# Shaping a minibinder against a bacterial receiver domain

Our target is a bacterial response regulator receiver domain-containing protein: MNEINLACVVEDDPVHLFLTKQVITLSGMVKHTVVCPNGKDAYDMLVSRISSSETLPDLILLDLNMPVWDGWQFLDEISALSLDQKITIYIVTSSSDEDDLRRAEKYNLSNNYIIKPITLEKLKEIIYAMN

Our starting minibinder has 94 residues: SARERKLKQLRRYILILYEQAKQAYKEYRPGDEEKLKKIKSLIDGAILATKHYVMVAPEDEALKKALKELQEKAKAGDQKGAIEVVEKILKITQ

Modelled complex:
């Protein structure tokens, strides 16, 4: 059975967060979940885990439109980190705008782009592909 | 507008939760505690989404009344009644 140890959900919308947590639980494929309400908190969590030699997320589900740091700011900031562990990142957004998809290409995430809400089938697909 | 887009998004979430709750209830058999927990969770999600809809559209008195009814059905453990109120909420927000 494919399973991941830690997923990080970066999401400020409590309703979509509820839906995402429900999908994660129904999958039975994620041992632990951490939730960050914005890109800054997600970045700080990664830096803290690196400095403490703690396990990093295997998967990050990243909303683009958030307060403090949006998803794009987060992606810029983590690109400067030297990560020895592979982290799979998926953009999860309400936008089907071609400009946003083209911008995601800059981060090699054009194929890791989900229109809200994430579905159980999509989450299973992601986790199967990770192994 | 941004407000209209937010309301449409919230209604879409309510619809997803409604359809899932309706399907889970259809499959439910007495003694299936896991299915019952799932139904209750989906109804709680519908309550959350409706609360946020009301926050964005506070002028909708029919919706506020339906939300109160939904919360009462959920508290009473009336899962079928709660699902029927979510259906009414979807008609109000159409």

Let's look at the site. The target offers a helical surface running from Pro14 to Leu26, flanked by loops carrying Asp13, Ser94, Lys116 and Pro117. The binder meets it with its first two helices.

Every structure and outcome here is computed rather than measured. Each round modifies the working design, the best so far, and is judged against it. Residues are the binder's unless I assign them to the target.

## Ala49Met

We begin on helix 2, where Ala49 rests against target Val15. What happens to predicted binding with methionine is that it drops sharply. No reliable complex emerges, perhaps because the longer side chain lacks room. We keep alanine.

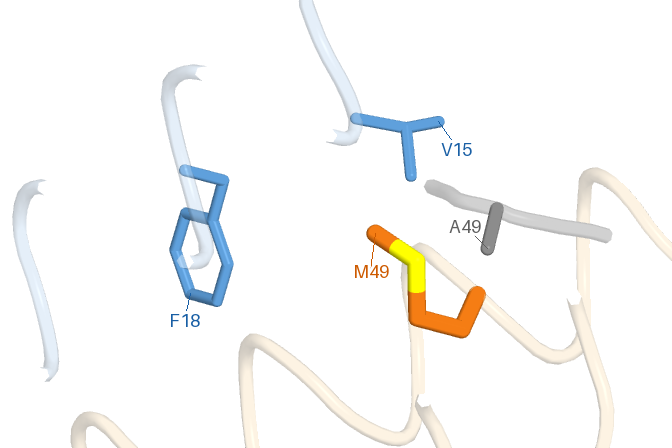
Ala49Met beside target Val15 and Phe18, with the old side chain gray, the new one orange and target residues blue. These views use one predicted model apiece and draw its polar contacts as dashes; only those that persist from model to model count as bonds in the text.

## Ile16Val/Leu17Gln

On helix 1, Ile16 touches target Pro117, and Leu17 touches target Leu19. With valine and glutamine, the binder is predicted to be far tighter, and becomes our working design.

Both contacts survive. Gln17 and Ser41 now hydrogen-bond to target Gln22, and Tyr13 reaches target Lys116, although Ala49 and His52 each lose a contact. The new polar pairing plausibly helps, but we cannot separate the two substitutions.

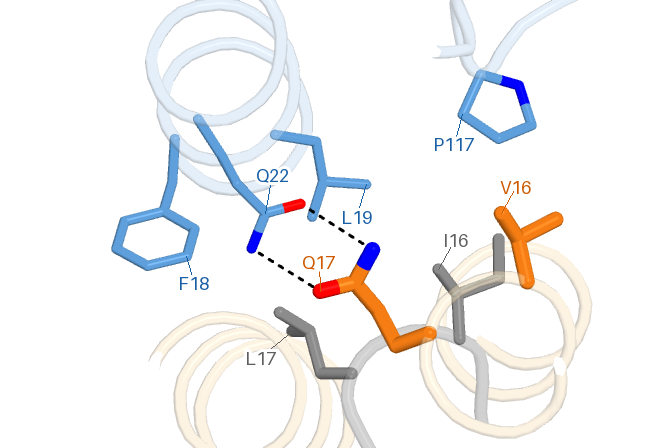
Ile16Val/Leu17Gln with target Phe18, Leu19, Gln22 and Pro117.

## Arg12Gln/Ser41Thr

Arg12, on helix 1, hydrogen-bonds to the backbone of target Lys116, while Ser41, on helix 2, bonds to target Gln22. This variant, set against the working design, is predicted to bind much more weakly. Its placement is uncertain; either substitution could disturb a hydrogen bond.

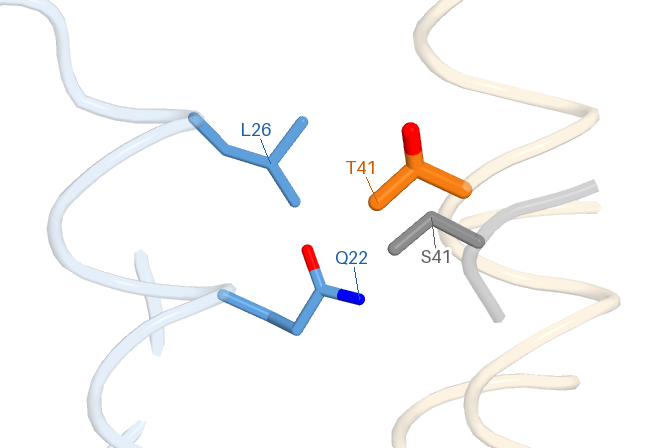
Ser41Thr with target Gln22 and Leu26.

## Leu48Phe

Leu48, on helix 2, lies against target Val15 and Phe18. With phenylalanine, predicted binding goes up, and we carry it forward.

The ring has the same partners and may cover this hydrophobic patch more fully. Elsewhere, Tyr13 gains a hydrogen bond to target Asp13, while Gln20 and Lys38 reach target Thr119 and Leu120, respectively. Target Gln22 loses its bonds to Gln17 and the Ser41 backbone.

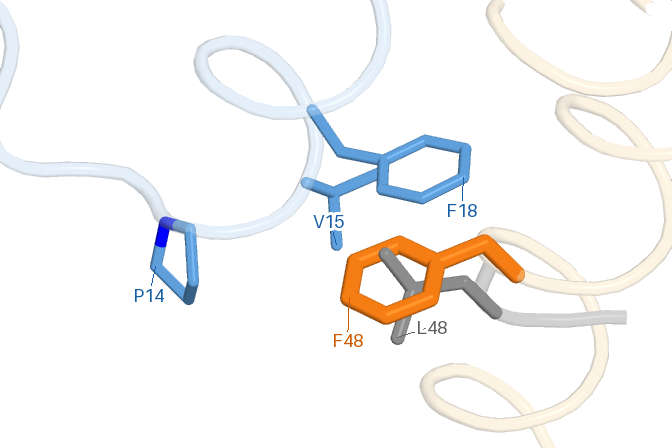
Leu48Phe with target Pro14, Val15 and Phe18.

## Arg12Gln/Phe48Ile

Arg12 holds the backbone of target Lys116, and Phe48 covers target Val15 and Phe18. With glutamine and isoleucine, the binder is expected to be far looser. It finds no convincing position, and losing either arginine's reach or the flat ring could be responsible.

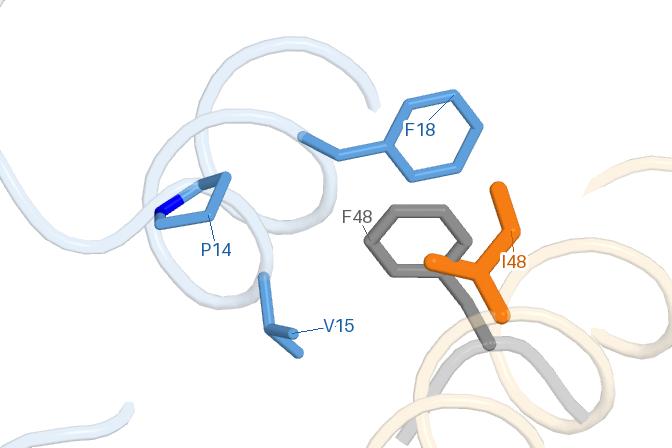
Phe48Ile with target Pro14, Val15 and Phe18.

## Gln17Asn/Phe48His

Gln17 leans on target Leu19, and Phe48 on target Val15 and Phe18. Set against the working design, this variant is a much weaker binder in the prediction. There is no dependable structure, but asparagine is shorter and histidine more polar, so either might pack poorly here.

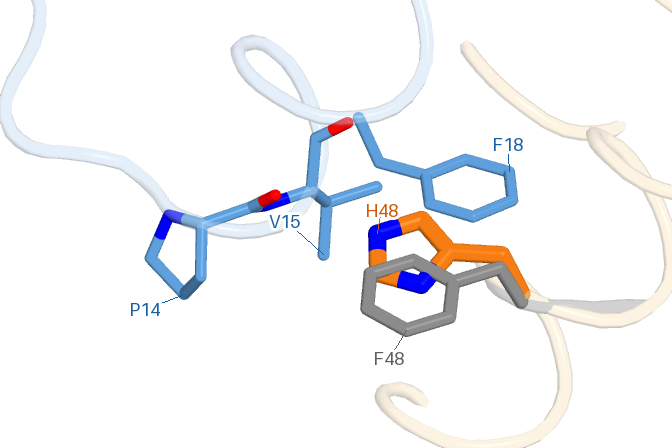
Phe48His, overlaid on the earlier design's pose, with target Pro14, Val15 and Phe18.

## Gln20Tyr/Ser41Leu

Gln20, on helix 1, touches target Thr119; Ser41 bonds to target Gln22 and touches target Leu26. With this pair, modelled binding falls steeply.

Both packing contacts persist, but Leu41 can bond to target Gln22 only through its backbone, and Tyr13 leaves target Lys116. The missing serine hydroxyl may matter, as may the added bulk at either position.

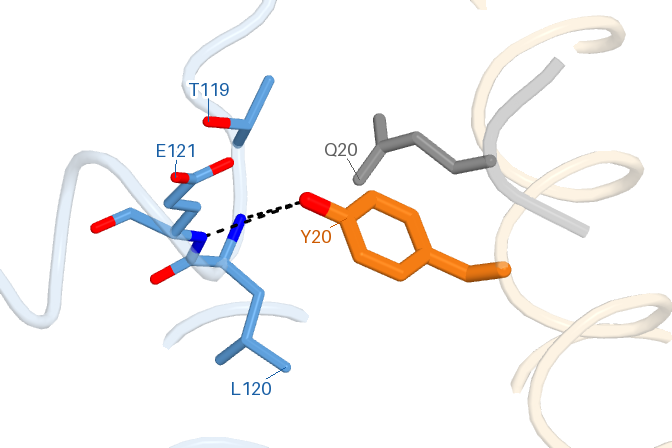
Gln20Tyr with target Thr119, Leu120 and Glu121.

## Lys6Arg

Lys6, early in helix 1, now only grazes target Asp13. With arginine, the binder is predicted to be far looser.

Yet Arg6 forms a salt bridge with that aspartate, and the Ser41 backbone bond returns. Meanwhile, Tyr13, Gln20 and Lys38 lose their contacts with target Lys116, Thr119 and Leu120. Perhaps accommodating arginine shifts the binder, at a cost elsewhere.

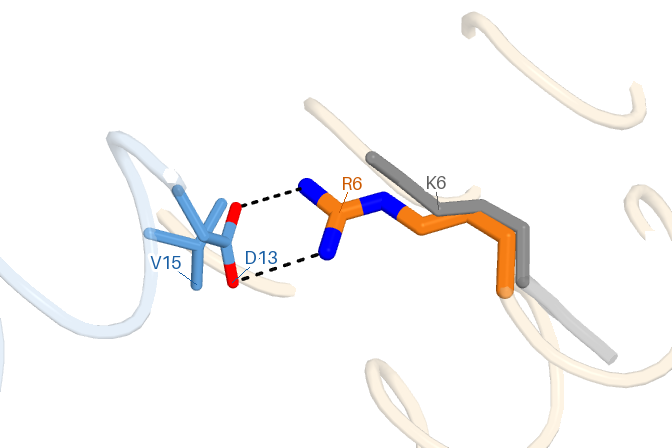
Lys6Arg with target Asp13 and Val15.

## Lys37Tyr

Lys37, on helix 2, just brushes target Leu26. The tyrosine variant, set against the working design, is computed to bind about equally well. The ring settles onto that leucine and the Ser41 backbone bonds to target Gln22, apparently with little net benefit. We keep lysine.

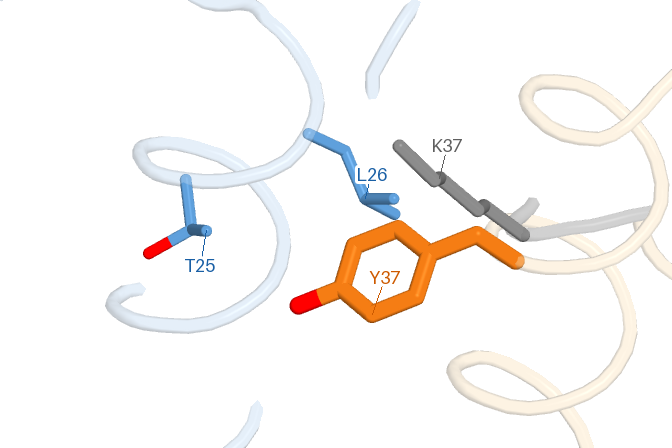
Lys37Tyr with target Thr25 and Leu26.

## Phe48Trp

Back to Phe48, sitting on target Val15 and Phe18. What happens to predicted binding with tryptophan is that it plunges. No trustworthy arrangement appears. Since both leucine and phenylalanine fit, the double ring is probably too large.

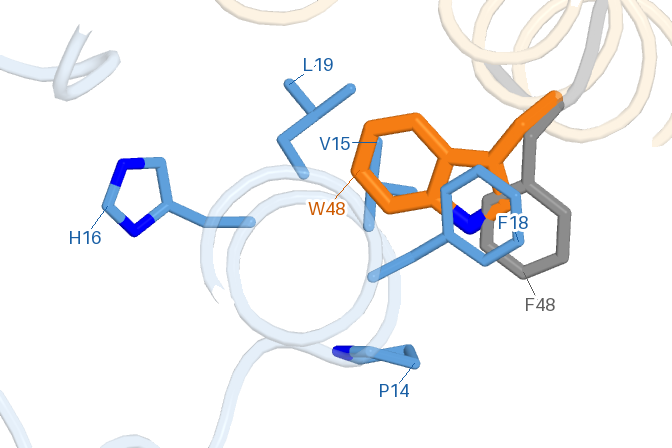
Phe48Trp, overlaid on the earlier design's pose, near target Val15, Phe18 and Leu19.

## Val16Gln/Ser41Asn

Val16 contacts target Pro117, while Ser41 engages target Gln22 and Leu26. With an amide at each position, the binder is expected to be much looser. Its docking is unresolved. Glutamine may suit the nonpolar proline poorly, or asparagine may crowd serine's space.

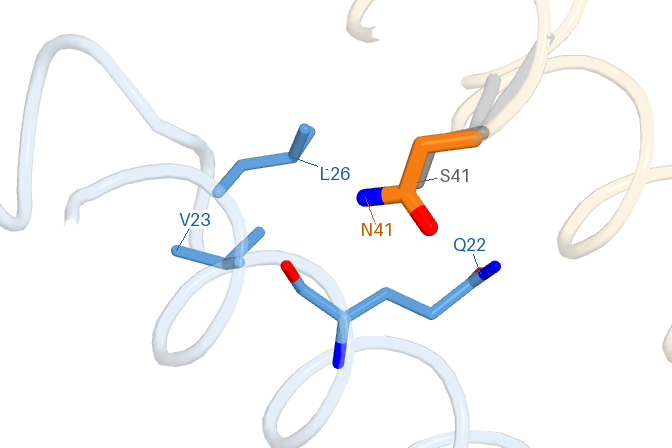
Ser41Asn, overlaid on the earlier design's pose, with target Gln22, Val23 and Leu26.

## Lys6Ser

Now serine replaces Lys6, which lightly touches target Asp13. Against the working design, this variant is a far weaker predicted binder, with no settled placement. Lysine may supply useful attraction even without close contact, though the arginine result suggests that charge alone is insufficient.

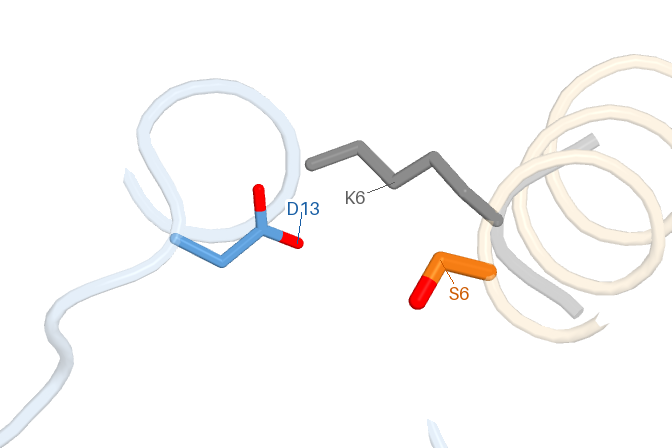
Lys6Ser, overlaid on the earlier design's pose, with target Asp13.

## Gln9Trp/Asp44Thr

Gln9, on helix 1, hydrogen-bonds to target Ser94; Asp44, on helix 2, skims target Phe18 and Gln22. With this pair, computed binding goes down a long way. We have no reliable contacts to inspect. Tryptophan might obstruct a polar spot, but threonine could also contribute.

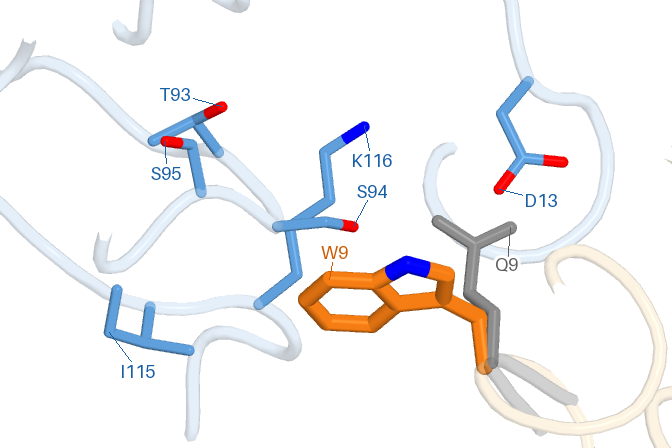
Gln9Trp, overlaid on the earlier design's pose, near target Asp13, Ser94 and Lys116.

## Lys6Gln/Asp44His

Lys6 makes glancing contact with target Asp13, as Asp44 does with target Phe18 and Gln22. With both replaced, the binder is predicted to be far looser.

Gln6 has no consistent partner, His44 scarcely reaches target Gln22, and Gln20 leaves target Thr119. These small changes hardly explain the drop; removing two charges might.

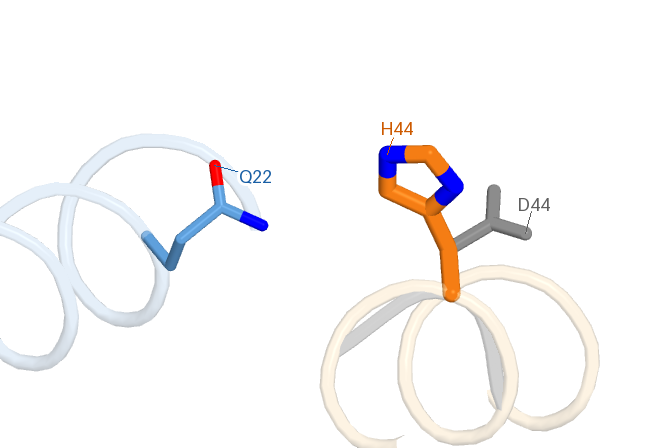
Asp44His with target Gln22, the old binder overlaid on the new pose.

## Tyr13Trp

Tyr13, on helix 1, nestles among the target's Val15, His16, Leu19, Lys116 and Pro117, and hydrogen-bonds to its Asp13. The tryptophan variant, set against the working design, is modelled as a much weaker binder.

Trp13 keeps most of that packing and bonds to target His16, but loses target Asp13 and Lys116. Tyrosine's shape seems the better match.

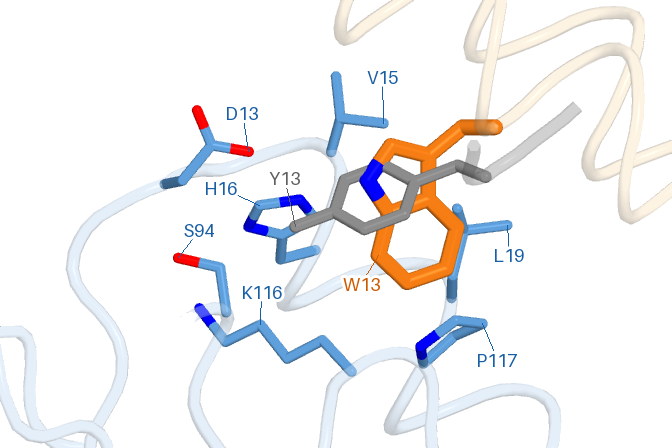
Tyr13Trp among target Asp13, Val15, His16, Leu19, Lys116 and Pro117.

## Gln9Tyr/Phe48Ile

Gln9 bonds to target Ser94, and Phe48 lies over target Val15 and Phe18. With tyrosine and isoleucine, predicted binding falls heavily, and the complex is ill defined. Isoleucine has now appeared in two unfavorable pairs, which casts suspicion on it without isolating its effect.

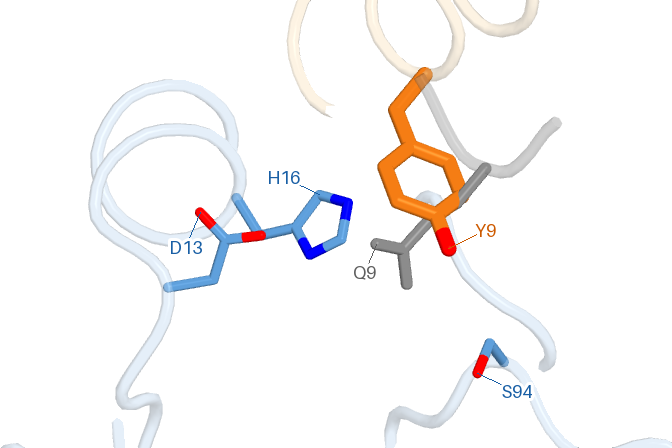
Gln9Tyr with target Asp13, His16 and Ser94.

## Tyr13His/Lys37Tyr

Tyr13 bridges the target's helix and its Pro117 loop, while Lys37 brushes target Leu26. With this pair, the binder is expected to be far looser. No clear binding mode emerges. Because Lys37Tyr alone is roughly neutral, the smaller, more polar histidine is the likelier cause.

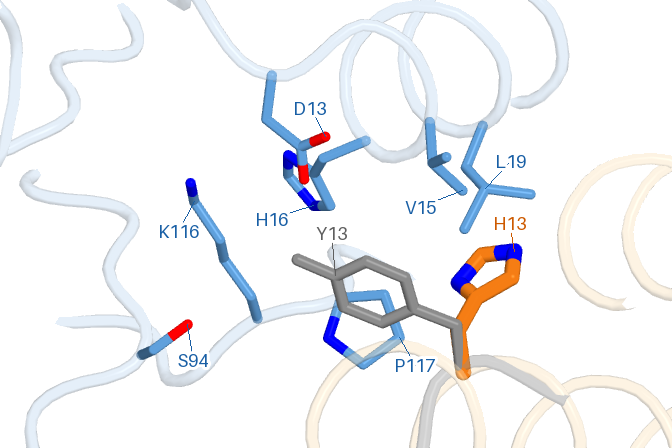
Tyr13His, overlaid on the earlier design's pose, near target Val15, His16, Leu19 and Pro117.

## Leu10Tyr/Lys38Leu

Leu10, on helix 1, touches target Val15; Lys38, on helix 2, touches target Leu120. This variant is predicted to be a stronger binder than the working design, and takes its place.

Tyr10 keeps target Val15 and both packs against and hydrogen-bonds to target Asp13, which gives up its bond to Tyr13. Leu38 only skims target Leu26 and Leu120. His52 regains target Pro14, and the Ser41 backbone bond returns. Tyrosine's combination of ring and hydroxyl is an appealing explanation, but neither substitution is tested alone.

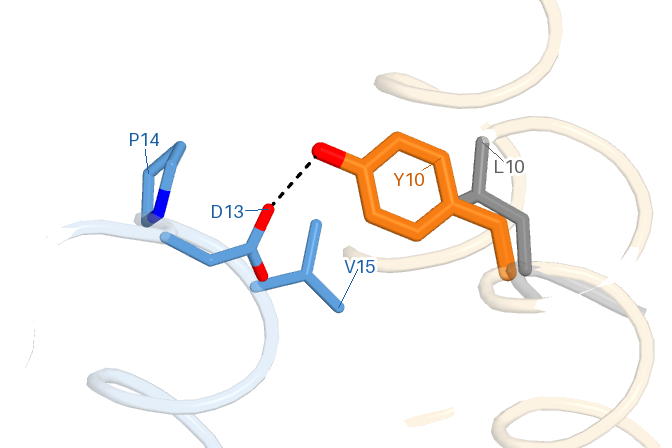
Leu10Tyr with target Asp13, Pro14 and Val15.

## Tyr13Leu/Val16Phe

Tyr13 still spans the target's helix and loop, with Val16 alongside on target Pro117. What happens to predicted binding with leucine and phenylalanine is that it declines sharply.

Phe16 adds target Thr119 and Ser41 gains a bond to target Gln22. However, Leu13 misses target Lys116, Arg12 loses its backbone partner, and Gln20 and Lys37 lose their packing. Redistributing bulk along helix 1 may unseat these neighbors.

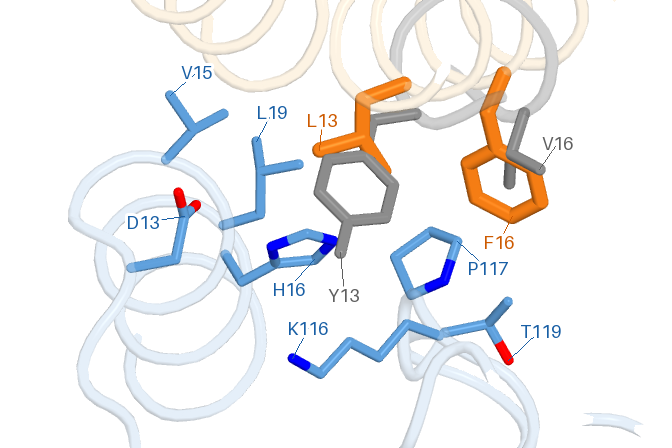
Tyr13Leu/Val16Phe near target Val15, His16, Leu19, Lys116, Pro117 and Thr119.

## What this target wants

The best design carries Leu10Tyr/Ile16Val/Leu17Gln/Lys38Leu/Leu48Phe and is predicted to bind far more tightly than the start: SARERKLKQYRRYILVQYEQAKQAYKEYRPGDEEKLKLIKSLIDGAIFATKHYVMVAPEDEALKKALKELQEKAKAGDQKGAIEVVEKILKITQ

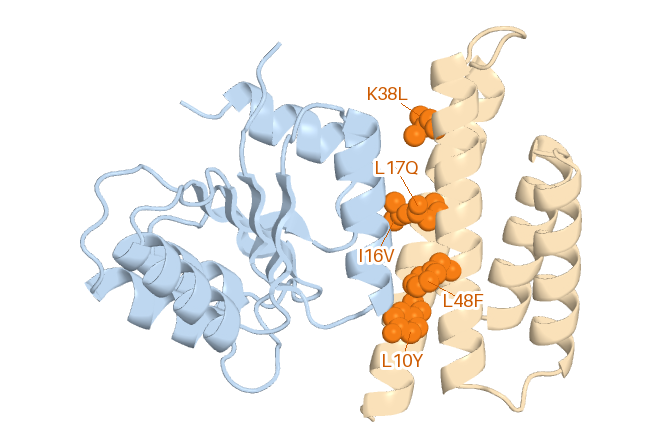
The whole final complex, target pale blue and binder pale orange, with side chains that differ from the start as orange spheres.

So what do the predictions favor? On helix 1, they favor Tyr13 between the target's helix and loop, with compact Val16 on target Pro117 and Gln17 on target Leu19. Polar partners surround that core: Lys6 and Tyr10 for target Asp13, Gln9 for target Ser94, and Arg12 for the backbone of target Lys116.

On helix 2, they favor Phe48 over target Val15 and Phe18, a small residue at 49, and small, polar Ser41 beside target Gln22. The preferences at 6, 13, 48 and 49 rest on single substitutions; the others come from pairs and are less certain.

The predictions argue against tryptophan at 13 or 48, methionine at 49, and replacing Lys6, even with arginine. Here a new contact seems worthwhile only when the rest of the interface stays well seated.